The target is an FlhC family transcriptional regulator from Chromatiaceae, a relative of the proteins that switch on bacterial flagellar genes.

Target sequence: MSTLERHHRFALAIRLIGHHTKLSIVHAATAVRLETLRRLYREIHERPPRGGPLANSVGTVAKTRGQQAHASLFARLYLARQGPVLDQAIDYLALTDAYDLYLALLPGGSRPLLPINLAWAVASDLRSGQASFSRCPRCDVQYLLMHTGSLGLRCPICALYVRA

The starting binder is a 90-residue minibinder: EEEEEIEELIEEIEKAVKYINENKMTNIRVVAIYLIMRLGDRFYRFKIYEKNGTLTIRFIFRTKKHTITLIAKFNEEKKLWDYSIEVKER

The two are predicted to dock like this:
Amino acid sequence: MSTLERHHRFALAIRLIGHHTKLSIVHAATAVRLETLRRLYREIHERPPRGGPLANSVGTVAKTRGQQAHASLFARLYLARQGPVLDQAIDYLALTDAYDLYLALLPGGSRPLLPINLAWAVASDLRSGQASFSRCPRCDVQYLLMHTGSLGLRCPICALYVRA
Amino acid sequence: EEEEEIEELIEEIEKAVKYINENKMTNIRVVAIYLIMRLGDRFYRFKIYEKNGTLTIRFIFRTKKHTITLIAKFNEEKKLWDYSIEVKER
């Protein structure tokens, strides 16, 4: 691995850690050793990294129309960078760039309704087919249909922002 | 060829802005989300800013050889978005 490639992988690791990404995901994205990632996390955040399992699917965690809207927004941003072929490996640079754009749409200082670990679950579900897009016939947006979730077929934009 | 693609994209942008104004979508964040979710296939970048007191959205779309830029400015008196579309060769 070249020095330049090592630099790019380390830079991506720092970006992901800055978003509080689970270190198992950062390791998968960068191939940086977990010991190094734990040290980076403590240097950046001045506390130990959070543990816990990865979400099985976005549908089991996103329970509200607001969460569906945010997941849909991220998914559109991610596809614009990843490209149309979804059954290949997750492009973690595309994911991170899309997440930064998603955050740019949020008011400053607020906790995002879609944390990056759920954004990763969106990318994973698109890859596996556990989520797909549907086009709203009323407002023509494309929104995320989460096949394992309990939310109905109604477009989250119409449900939240457009009356009747 | 690409000329038809550009014309179709411009038409789609104009329809989206028309929908925004007809439905009184005045919150800049909601407008940006709507534009991304409706027009995301060729979406490249956006920027939200205030210029001379005017709340402005700049959306950049791409085709093979061109950049298409939507500039939407909120008119406080009308409570509507005034807009322009620029086409530039890449």

The site on the target includes a helical surface bearing L73, R76, L77 and L105, a loop and strand running from C139 to Y143, and a patch around I157 and Y161. Each step mutates the parent, meaning the best design so far, and is judged against it. All structures and effects on binding described here are computed, not measured.

## Step 1: I36V and R38F

Together, I36V and R38F in the binder's second helix are expected to hurt badly. The smaller valine still rests against the target's L73 and L77. Phenylalanine, however, cannot replace arginine's salt bridge to target D140, and it loses contact with V141. Although binder K15 now pairs with D140, losing the arginine is the likelier cause. The parent stays.

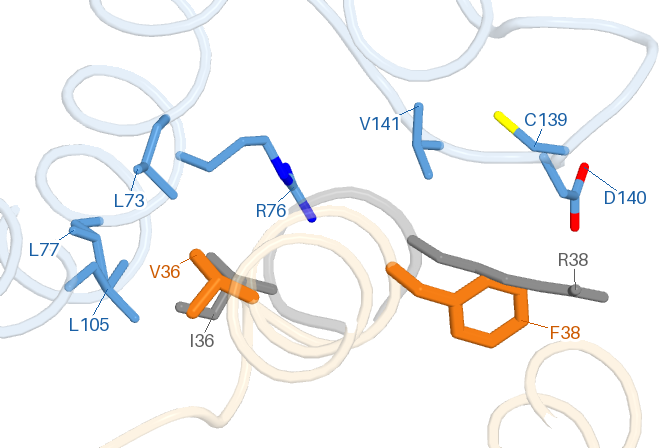
I36V and R38F near target L73, L77, D140 and V141, with old side chains in gray, new ones in orange and target residues in blue. These views use one predicted model apiece and draw its polar contacts as dashes; the description keeps to bonds found in a majority of the models.

## Step 2: V30I and R38W

V30I and R38W, on the same helix, are also expected to hurt severely. In the parent, V30 touches target Y161 and R38 pairs with target D140. The mutant cannot be placed reliably, so its contacts are unknown, but a bulky, neutral tryptophan could not keep that salt bridge. Both mutations are dropped.

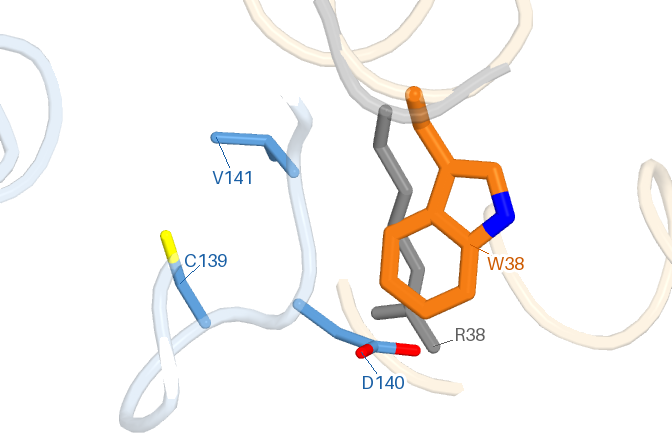
R38W with target C139, D140 and V141.

## Step 3: M37N and I48L

Combining M37N in the second helix with I48L in the first strand is expected to hurt. Binder M37 nestles among the target's S72, L73, V141, Y143 and I157. The shorter, polar asparagine keeps the backbone hydrogen bond to target Q142 but packs against only V141 and I157. Position 48 grazes target L105 either way, so a poorly filled pocket probably explains the loss. Neither mutation is kept.

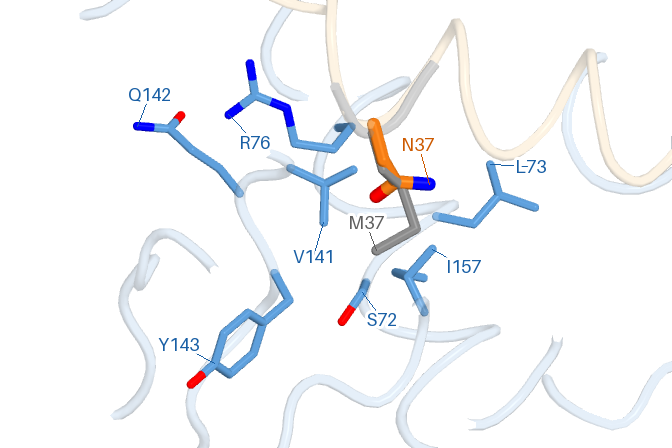
M37N among target S72, L73, V141, Q142, Y143 and I157.

## Step 4: R29H and I33Q

R29H and I33Q, both in the second helix, are expected to help. Where arginine leaned on target L105, histidine hydrogen-bonds to that residue's backbone and sits against P107. Glutamine preserves isoleucine's contact with target L73, reaches I157 and hydrogen-bonds to the backbone of A69. Satisfying backbone groups beside a nonpolar surface may be the benefit, though the two contributions cannot be separated. This design becomes the parent.

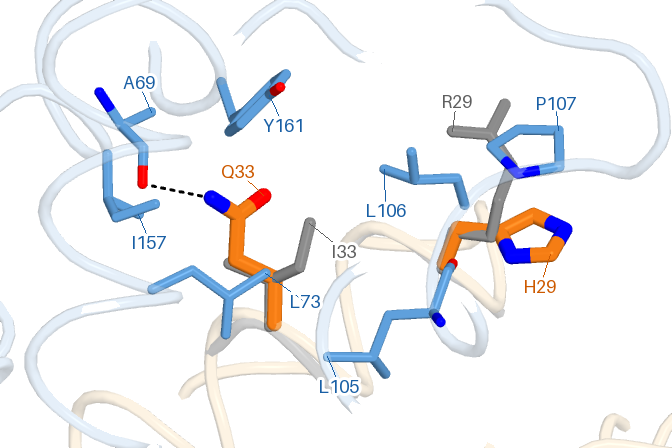
R29H and I33Q with target A69, L73, L105, P107 and I157.

## Step 5: I48V

I48V, in the first strand, is expected to make little difference. Isoleucine only brushes target L105, and valine makes no lasting contact, so there seems to be little to lose. The parent keeps I48.

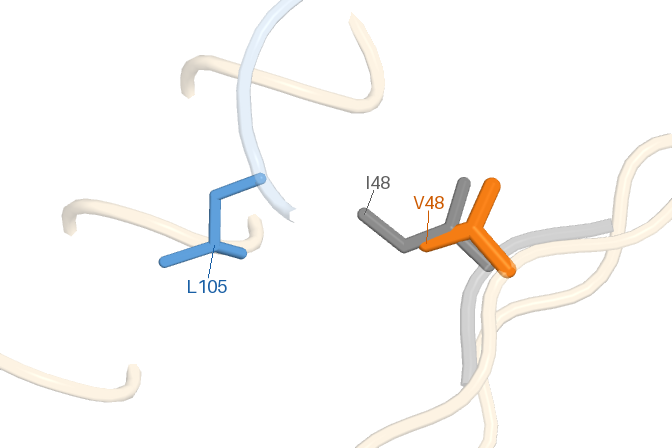
I48V beside target L105.

## Step 6: N23D

No real change is expected from N23D in the first helix. A glancing contact with target V162 gives way to one with R163, without a salt bridge. Elsewhere, binder H29 and F46 gain packing while Q33 loses its hold on target A69 and I157, shifts that may cancel out. The mutation is set aside.

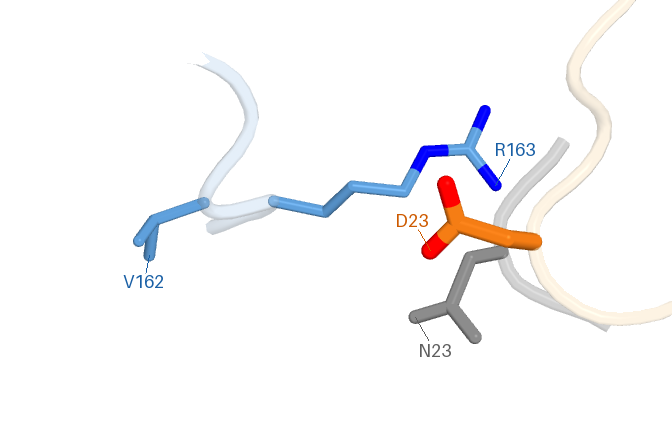
N23D near target V162 and R163.

## Step 7: Q33R

Back in the second helix, Q33R is expected to hurt. Arginine still touches target L73 and finds a hydrogen bond to Y161, but it gives up the A69 backbone bond and the packing against I157. The shorter, neutral glutamine appears to suit this largely nonpolar spot better, and it stays.

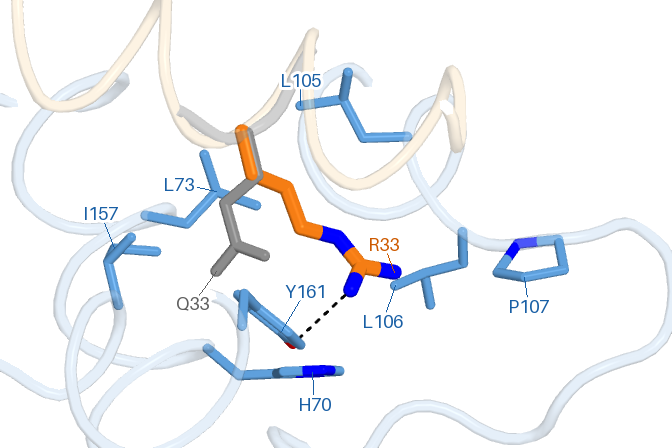
Q33R with target L73, I157 and Y161.

## Step 8: G40E

G40E, in the loop after the second helix, is expected to hurt greatly. Glycine lies lightly against target R76 and A80, whereas glutamate ends up on Y161, in another part of the site. This suggests a shifted binding pose, perhaps because the loop needs glycine's small size or backbone flexibility. The parent is unchanged.

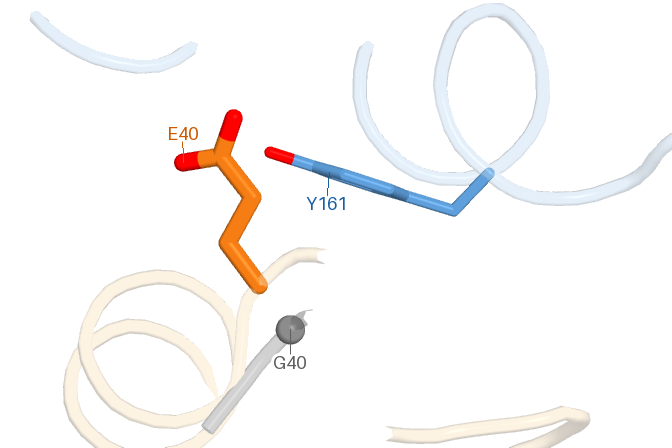
G40E and target Y161, with the old binder laid onto the new pose.

## Step 9: Y19F

In the first helix, Y19F is expected to help. Without its hydroxyl, the ring stays on target C139 and also meets V162, plausibly a better match for these nonpolar neighbors. Binder F43 loses contact with target L77, but the mutant becomes the parent nonetheless.

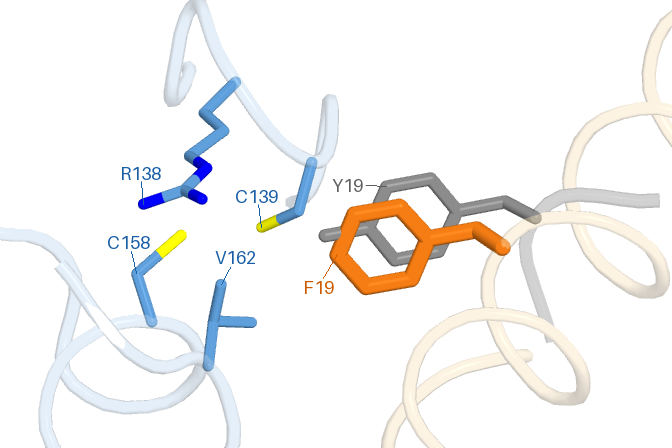
Y19F near target R138, C139, C158 and V162.

## Step 10: N23Q and M25W

Pairing N23Q in the first helix with M25W in the following loop is expected to help. Position 23 rests on target V162 before and after. Methionine had no stable partner, but tryptophan spreads across the target's I157, Y161 and V162 and hydrogen-bonds to the Y161 backbone. The large ring is the likelier source of the gain, although it is not tested alone. Both mutations are carried forward.

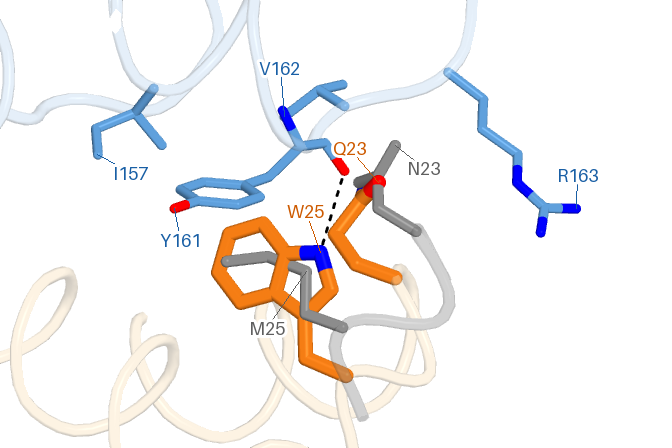
N23Q and M25W with target I157, Y161, V162 and R163.

## Step 11: E50F

E50F, in the first strand, is expected to be roughly neutral. Neither side chain steadily engages the target, and an aromatic ring presumably adds little with no target surface to cover. E50 remains.

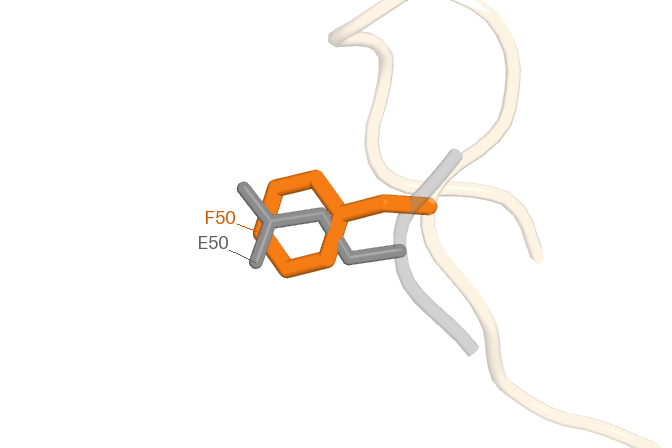
E50F, with no target residue close enough to draw.

## Step 12: V30I

On its own, V30I in the second helix is expected neither to help nor to hurt appreciably. Both side chains lie against target Y161, and the extra carbon finds no new partner. This points to R38W as the trouble in step 2, although the parent has changed since then. Valine is retained.

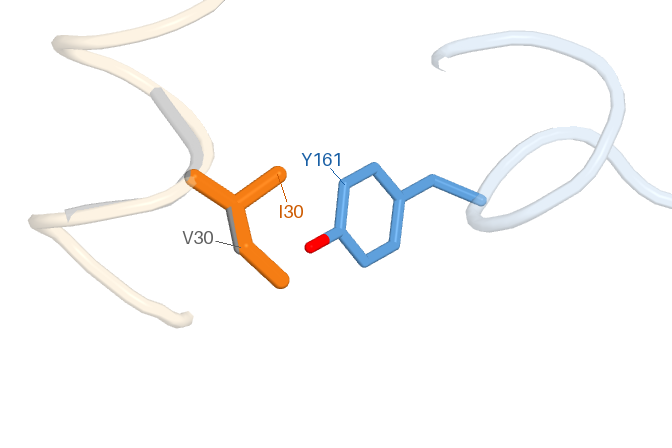
V30I beside target Y161.

## Step 13: Q23M and F43M

Q23M in the first helix and F43M in the loop before the first strand are together expected to hurt. M23 keeps the contact with target V162, though binder F19 loses its own. F43 sat against target L77, while the flexible M43 only skims L77 and A80. Looser packing at either place could be responsible, and the parent stands.

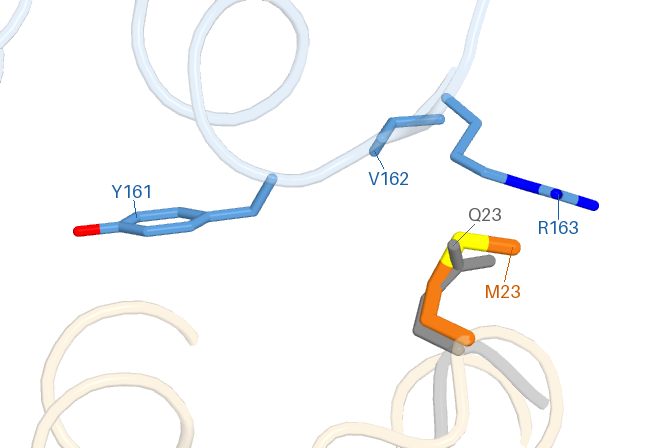
Q23M near target Y161, V162 and R163.

## Step 14: F19M and D41S

Making F19M in the first helix along with D41S in the loop after the second is expected to hurt. Methionine still reaches target C139 and V162, but serine forfeits the salt bridge to target R76. The lost charge pair is a plausible cause, though losing the rigid ring may matter too. Both mutations are discarded.

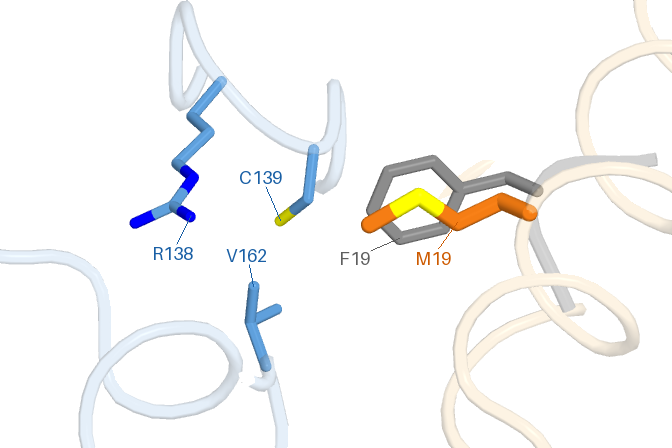
F19M with target R138, C139 and V162.

## Step 15: R45D and F46A

R45D and F46A, neighbors in the first strand, are expected to help. Binder R45 held a positive charge close to target R81, and aspartate turns that repulsion into a salt bridge. Alanine gives up most of phenylalanine's packing on target L101, A104 and L105. Meanwhile, the backbone of binder G40 gains a hydrogen bond to target R76, and binder F43 reaches target A80. The charge reversal may outweigh the lost packing, or the smaller residue may let the loop settle closer. Both mutations are kept.

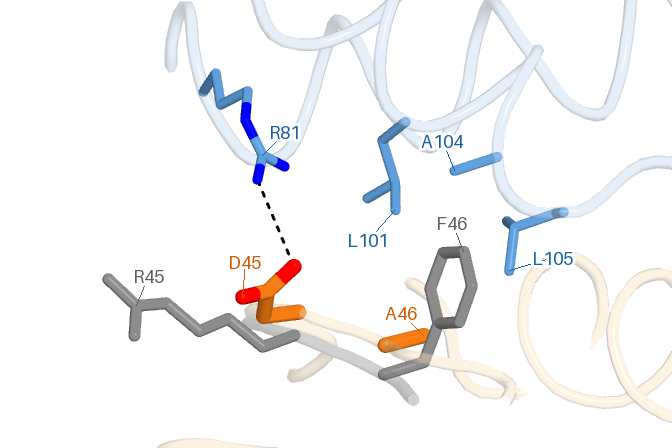
R45D and F46A with target R81, L101, A104 and L105.

## What the target wants

The best design comes from step 15. It carries Y19F, N23Q, M25W, R29H, I33Q, R45D and F46A, and is predicted to bind far better than the starting design, with a confidently modelled interface.

Final sequence: EEEEEIEELIEEIEKAVKFINEQKWTNIHVVAQYLIMRLGDRFYDAKIYEKNGTLTIRFIFRTKKHTITLIAKFNEEKKLWDYSIEVKER

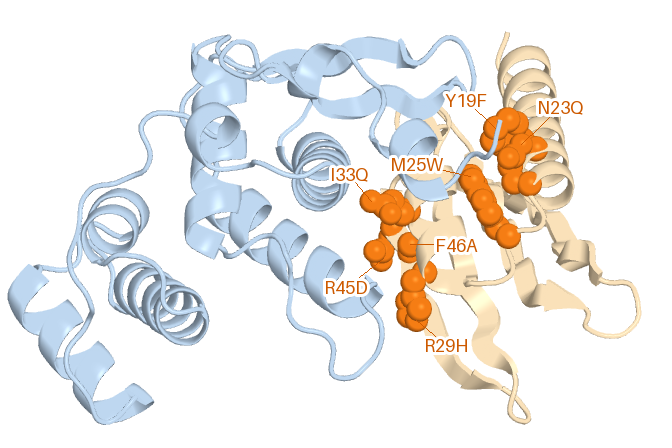
The final complex, with the target in pale blue, the binder in pale orange and side chains that differ from the start as orange spheres.

The predictions favor a binder centered on its second helix. A long nonpolar side chain at position 37 fills the pocket between target L73, V141 and Y143, and arginine at 38 pairs with target D140. Binder V30, Y34 and I36 supply the surrounding packing, while histidine at 29 and glutamine at 33, favored as a pair, add hydrogen bonds to the target's backbone.

On one flank, they favor aromatic rings against the target's C139, I157, Y161 and V162: phenylalanine at 19, and tryptophan at 25 alongside glutamine at 23. On the other, they favor acidic side chains at 41 and 45 facing target R76 and R81, with glycine at 40 and phenylalanine at 43 in the loop.

The changes to avoid, several of them judged only in pairs, are an aromatic at binder position 38, a short polar residue at 37, arginine at 33, glutamate at 40 and loss of the charge at 41. The substitutions tried at the fringe, at 48 and 50, are expected to offer little.